# Substitutions in a minibinder against a DUF385 protein

A glycine offers its backbone for hydrogen bonding amid the hydrophobic side chains of this site on the target, a DUF385 domain-containing protein from a Myxococcales bacterium. All structures and binding outcomes here are computed predictions, not measurements.

Target sequence: MIRSRTLSSIDSMNLALVRLLHIPVLHWLASAGLMTISLRGRRSGRSFRFPVGYHDQSDAVIVLVSDAKGRQWWRNFESPWPATLQIRGGARDMIGEVLDPGTAEFARRVGDFFARAAFLPRIFGVEFDPTRGLGQEQMKTLGDTAAAVRFRVVDSSEGGVD

Starting binder, 80 residues: DMEEVVERAFKIADILLRVLAKKLPELSPEQAEKVYELAIDFGIAIFFGGDEDEYEDLIEKFEKYVEENPEVFEEVLKEQ

Here is the predicted structure of the unmutated complex.
Amino acid sequence: MIRSRTLSSIDSMNLALVRLLHIPVLHWLASAGLMTISLRGRRSGRSFRFPVGYHDQSDAVIVLVSDAKGRQWWRNFESPWPATLQIRGGARDMIGEVLDPGTAEFARRVGDFFARAAFLPRIFGVEFDPTRGLGQEQMKTLGDTAAAVRFRVVDSSEGGVD
Amino acid sequence: DMEEVVERAFKIADILLRVLAKKLPELSPEQAEKVYELAIDFGIAIFFGGDEDEYEDLIEKFEKYVEENPEVFEEVLKEQ
């Protein structure tokens, strides 16, 4: 007698676990902030405008990028580059810059974002404890697969005094 | 048209979430997995800055799945 149903029952049980693991998707669509970013491509000069998730951290707006190697738009910010962020009906002209994954700032900014949106660590394939922050293992994984872009206001005070 | 595909993607994401909220107990394991996978794929495209090609591919996958599984979506689509 063939026991393929036994294998199917195990697969069904694994599928039920997959369902439960995906419930957080519903929460991120409801709880995550979305904005529209507008930028000109550094090489092409073309204008780009699209939605993206963000975290307003008071002194900066942080954007995370999953599967970063497969996406191009964030590469414009590998050096400081202008963009306009449209958040809650207000436009903000800002300078974006990719954060170095090996730095304490990356760990703090990404950790704060993960604490705000608790399902994000799973999307990036890392375990996250908000009381401990990101450890070396998590930082290595994020460095291989993710990017983080920091947006800050244009600092007009650098125009100096006379 | 990027604005058009984004608007469509948000509508599809809402449909997928409403199916999960209302019909999950009635779905087979395979149906539930597919609806979850689609919802995640749209969410990822929206949250991480998907391009027009990515949105168009996802919309096509969704529309094909609805065509093949009308019973999964019938009630939700009638509610608007």

The binder's second helix ends in F47, which pairs backbones with that glycine, target G53, and F48, which rests among largely nonpolar target residues. Each candidate is built from the template, the best design so far, and its substitutions carry forward only if it becomes the new template.

## E33R and F48R

Binder E33 grazes target L15, while F48 lies against target L64, V65, S66, R71, L120, I123 and F124. The candidate is predicted to be a far weaker binder than the template. No reliable pose emerges, plausibly because arginine brings charge into a hydrophobic pocket.

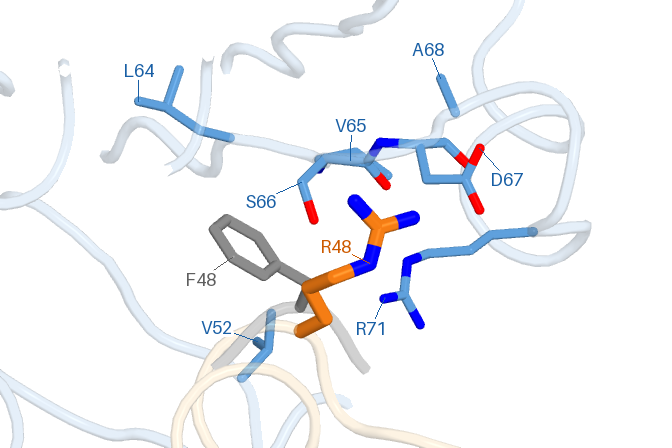
F48R laid onto the template's pose, with the old side chain gray, the new one orange and target residues, including L64, V65 and R71, blue. Here and below, any dashes link polar atoms that lie close in one sampled model; the text goes by what most predictions agree on, which may be fewer bonds.

## Y36L, I40G and E56R

Binder Y36 contacts target R19 and I23, I40 contacts target H22 and V25, and E56 has no lasting partner. The modeled complex is essentially unaffected. L36 keeps target R19 and G40 only brushes target H22 and L26, so the contacts do not explain why the lost bulk is tolerated.

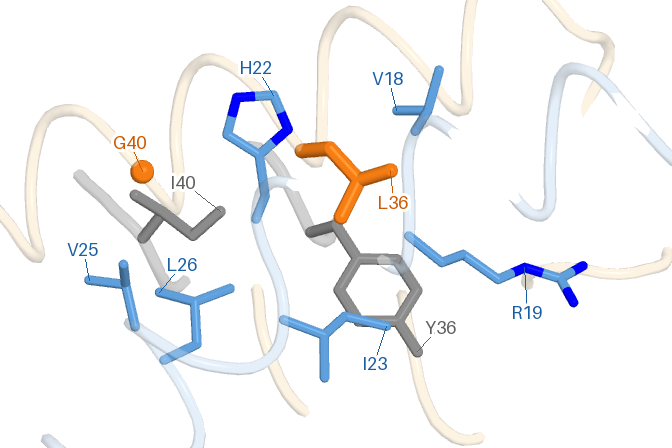
Y36L and I40G beside target R19, H22, I23 and V25.

## S28L and F48H

Binder S28 and F48 make backbone hydrogen bonds to target R19 and W73, respectively, and F48 also fills the pocket. Predicted binding falls far short of the template's. The binder cannot be placed with confidence, and histidine may be too polar for the pocket, although S28L could contribute.

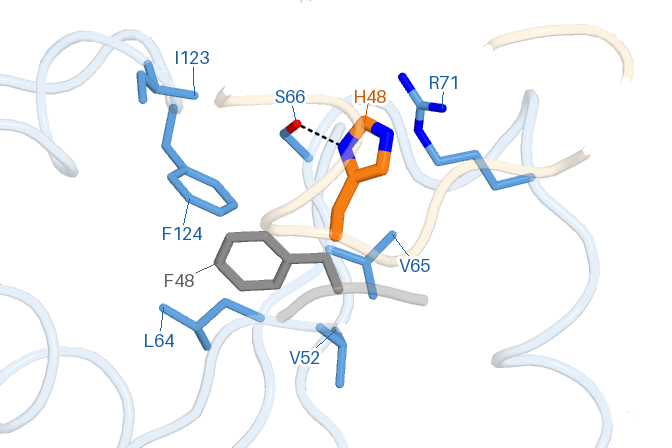
F48H near target L64, V65, I123 and F124.

## I44L and F47Y

Binder I44 skims target S66 and R71, and F47 contacts target A32, G53, F113 and L120. Grafting on both substitutions improves the predicted grip, and this candidate becomes the template. In a shifted pose, L44 meets target L29 and I123, Y47 reaches target W28, and binder E3 forms a salt bridge with target R49. Better hydrophobic packing may contribute, but neither substitution is tested alone.

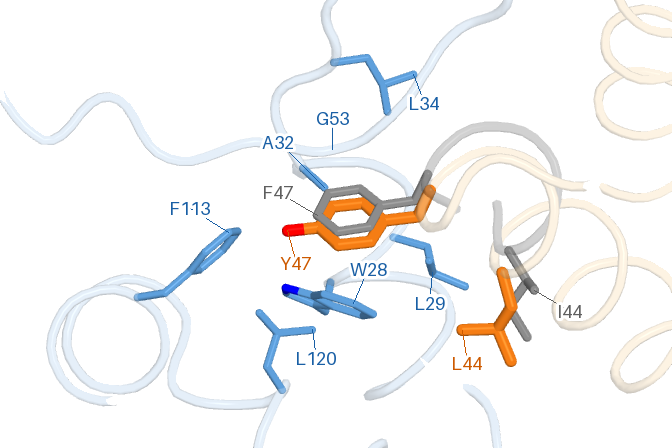
F47Y and I44L with target W28, L29, A32 and G53.

## Y36I and D57K

Binder Y36 now spans target V18, R19, H22, I23 and L26, whereas D57 makes no steady contact. The candidate is the weaker binder in the prediction. I36 lacks the contacts with target R19 and I23, and binder E3 loses its salt bridge. Reduced coverage may matter here, as may the charge reversal.

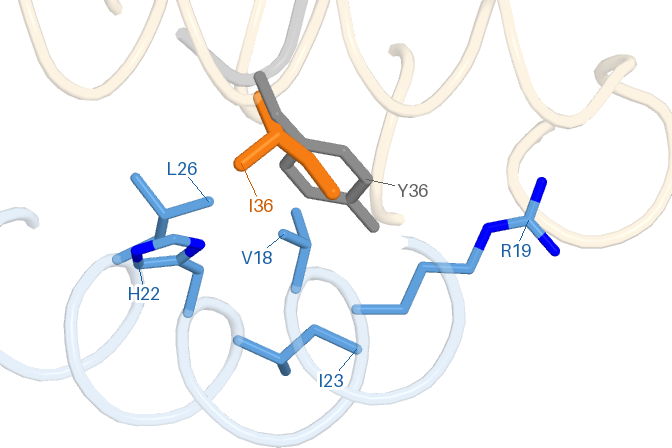
Y36I facing target V18, R19, H22, I23 and L26.

## Y36I, I40L and Y47H

Binder Y36 and I40 share target H22 and L26, while Y47 touches target W28, A32 and G53. When the substitutions are modeled, the complex is destabilized. H47 keeps the bond to target G53, but I36 covers less surface and L40 leaves target H22, suggesting poorer packing along the helix.

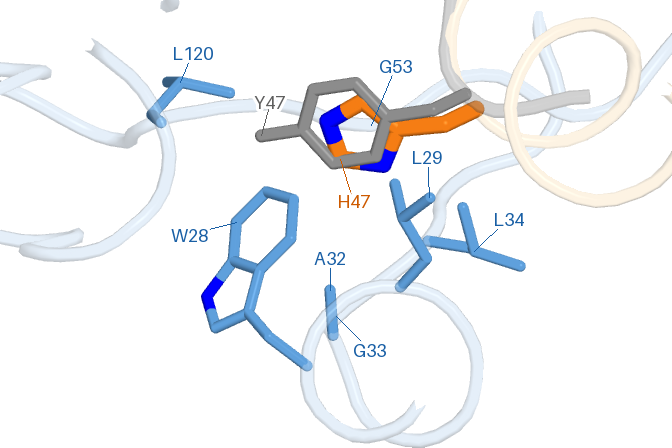
Y47H among target W28, L29, A32 and G53.

## Y47M and F48L

Binder Y47 sits against target W28 and G53, and F48 occupies the pocket around target L120 and F124. The candidate greatly underperforms the template in predicted binding. It has no dependable pose; removing both neighboring rings at once may leave too little to seat the helix end.

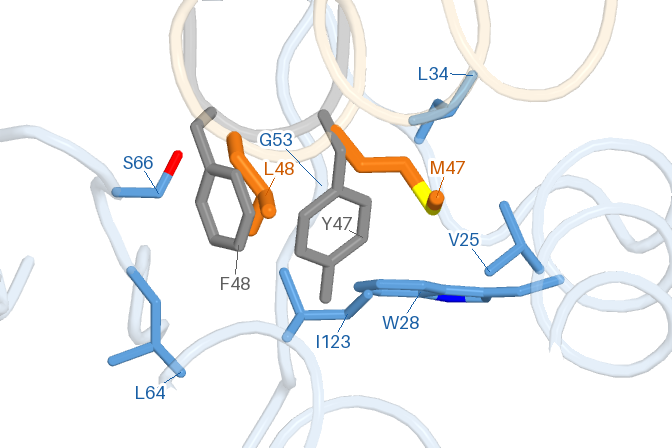
F48L and Y47M with target W28, G53, L64 and I123.

## E3W and I40M

Binder E3 pairs with target R49, and I40 rests on target H22, V25 and L26. These substitutions loosen the predicted grip. The pose moves, with W3 lying along target R49, F50 and P51 and M40 retaining only target V25. The new aromatic surface apparently fails to offset the lost charge pair and packing.

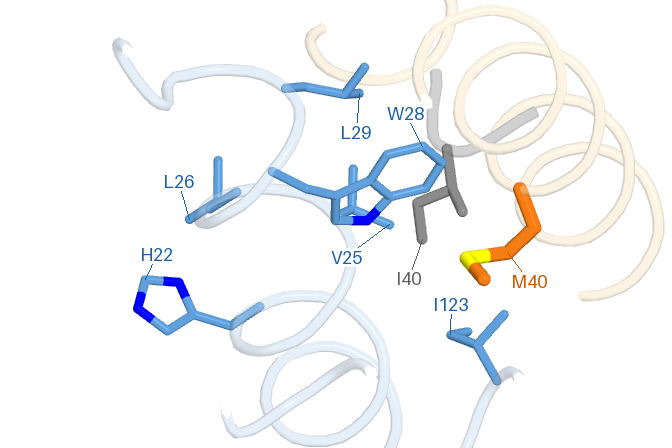
I40M near target H22, V25 and L26.

## E33V, Y36Q and G49L

Binder E33 and Y36 both contact target V18, and the backbone of G49 bonds to target W73. The candidate is expected to bind far more weakly. Without a trustworthy pose the cause is uncertain, though leucine may strain a turn suited to glycine, and glutamine offers less nonpolar surface than tyrosine.

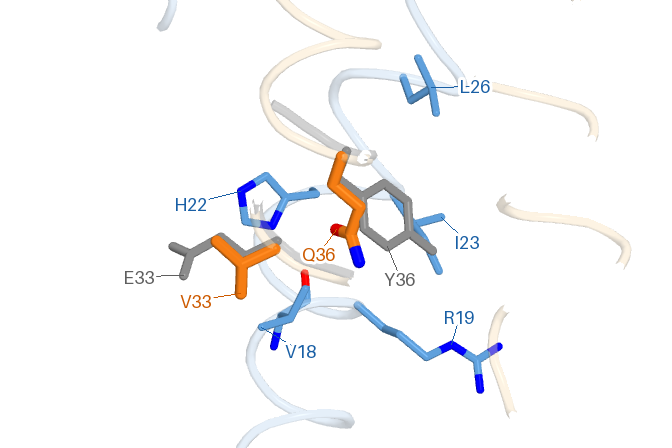
Y36Q and E33V laid onto the template's pose beside target V18, R19 and H22.

## Y36I and Y47F

Binder Y36 covers the patch around target H22, and Y47 contacts target W28, A32 and G53. The modeled complex is strongly destabilized. F47 reaches target F113, F119 and L120 in a shifted pose, while I36 is left almost out of contact. Packing at the helix end may come at the expense of contacts farther back.

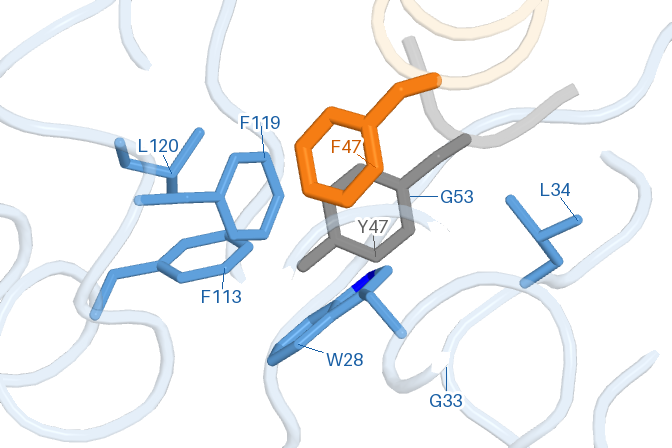
Y47F with target W28, G53, F113, F119 and L120.

## I40V and Y47H

Binder I40 lies on target H22, V25 and L26, and Y47 adjoins target W28 and A32. Computed binding trails the template's by a wide margin. H47 contacts target W28 and L34, V40 merely grazes target V25 and L29, and binder E3 loses its salt bridge. Valine may be too short in this pose.

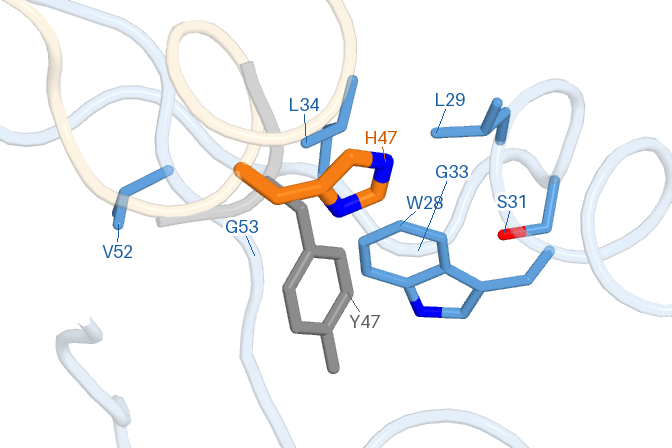
Y47H beside target W28, L34 and G53.

## V6S, L17M and Y47H

Binder V6 touches target P51, L17 touches target L26, and Y47 meets target W28, A32 and G53. Together the substitutions tighten the predicted grip, giving a new template. S6 makes only light contact and M17 keeps target L26. H47 retains the bond to target G53 and adds a hydrogen bond to the backbone of target L29. That bond, absent from the earlier H47 candidates, may help, although its effect is not isolated.

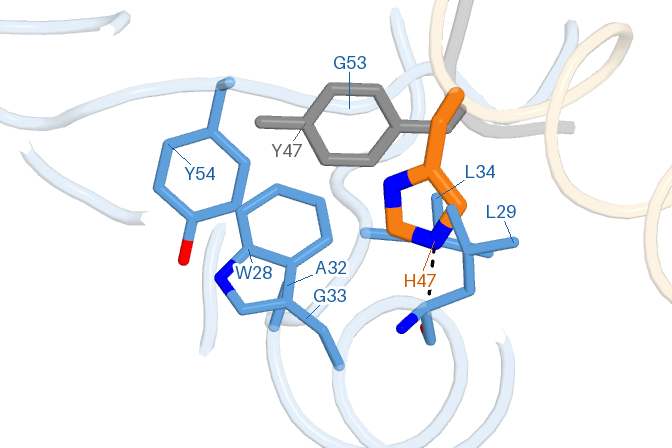
Y47H with target L29, L34 and G53.

## A32S and H47F

Binder A32 brushes target L15 and V18, while H47 bonds to target L29 and G53. The candidate is predicted to be the weaker binder. S32 has no steady partner, and F47 gains contacts including target F113 and L120. Its ring cannot bond to the target backbone as histidine does, which may outweigh the added packing.

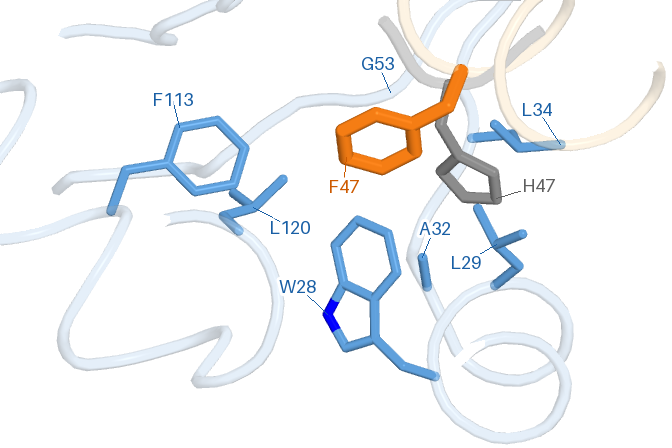
H47F among target W28, L29, F113 and L120.

## E3Q and F48L

Binder E3 now leans on target R49, and F48 contacts target W28, L64, F113, L120 and F124. The modeled complex is about as stable as before, and the template stays. Q3 keeps target R49, while L48 preserves much of the packing and the backbone bonds to target S66 and R71. An aliphatic side chain seems sufficient here, at least beside binder H47.

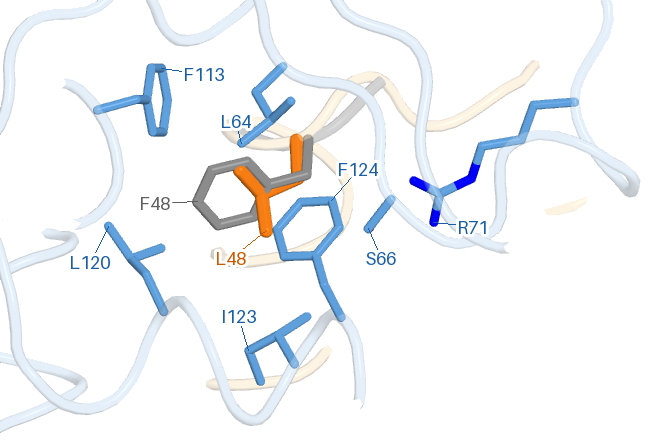
F48L with target S66, F113, L120 and F124.

## I40G and H47F

Binder I40 contacts target H22, V25 and L26, and H47 bonds to target L29. The candidate underperforms the template in predicted binding. G40 has no lasting contact, and F47 settles against target F113, F119 and L120 as the pose shifts. Both the missing side chain and the lost hydrogen bond could contribute.

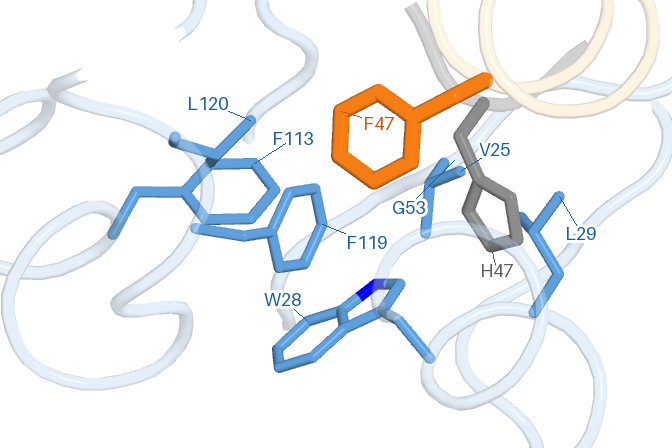
H47F near target W28, F113, F119 and L120.

## Y36I and G50A

Binder Y36 spans target V18, R19, H22, I23 and L26, and G50 skims target R71 and W73. This pair improves the predicted grip, and the candidate becomes the template. I36 holds only target H22 and L26, and A50 remains marginal, so contacts do not explain the gain. Alanine may stiffen the loop, or isoleucine may suit this template better than the earlier one.

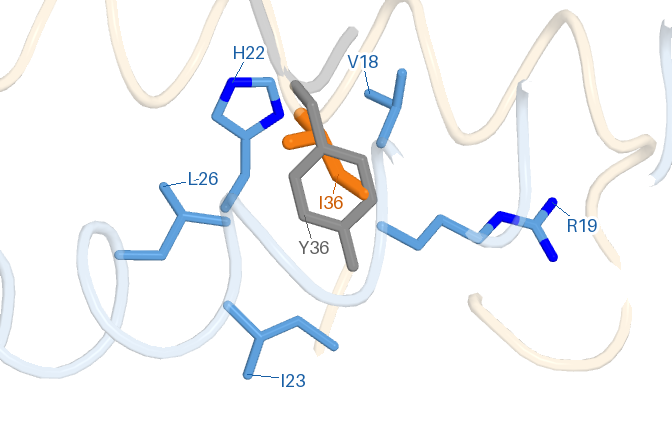
Y36I alongside target V18, R19, H22 and L26.

## I40V and A50L

Binder I40 rests on target H22, V25 and L26, while A50 lightly touches target R71 and W73. The candidate is a far weaker binder by prediction. V40 keeps the same partners and L50 presses on target R71, but the backbone bonds from binder F48 to target R71 and binder G49 to target W73 disappear. The bulky leucine may displace the loop.

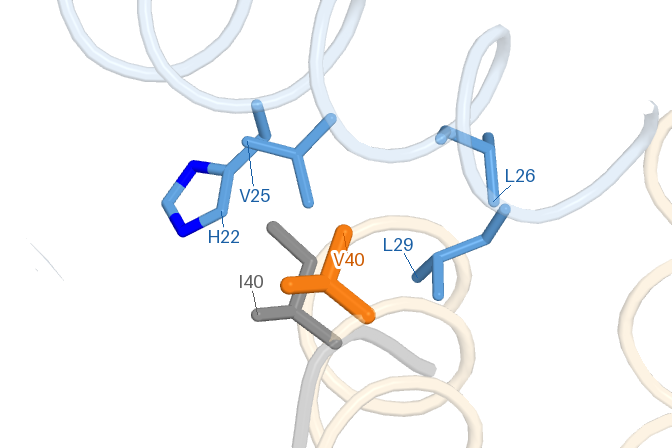
I40V against target H22, V25, L26 and L29.

## The final design and what the target favors

The best design carries V6S, L17M, Y36I, I44L, F47H and G50A relative to the start. It is predicted to bind far better than the starting binder, with a confidently modeled interface.

Final sequence: DMEEVSERAFKIADILMRVLAKKLPELSPEQAEKVIELAIDFGLAIHFGADEDEYEDLIEKFEKYVEENPEVFEEVLKEQ

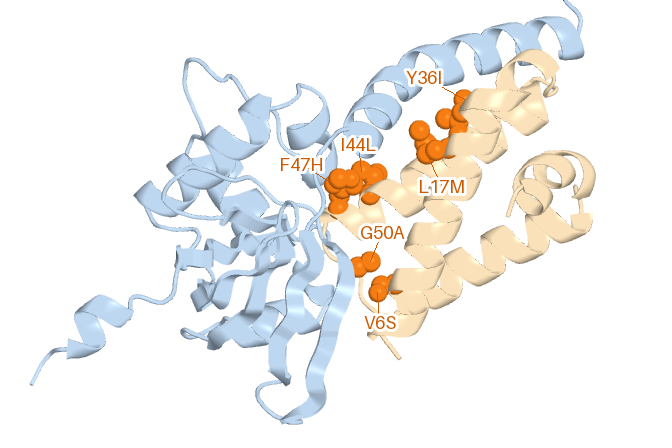
The final complex, with the target pale blue, the binder pale orange and side chains that differ from the start as orange spheres.

The predictions favor an interface centered on the end of the binder's second helix. In the later templates, position 47 does best with a histidine that bonds to the backbones of target L29 and G53. Position 48 calls for a hydrophobic side chain against target F113, L120 and F124, either phenylalanine or, in the H47 setting, leucine. Small residues at binder positions 49 and 50 accompany intact backbone bonds to target R71 and W73, with binder D51 and E54 engaging target Q72 and R71 nearby.

Along the helix, the favored design sets aliphatic I36, I40 and L44 against target H22, V25, L26, L29 and I123, though the preferences at 36 and 40 depend on context. The predictions argue against charged or polar residues at 48, bulky residues at 49 or 50, replacing both rings at 47 and 48 together, and trading the histidine's hydrogen bond for more hydrophobic contact. Each preference is inferred from substitutions made in combination.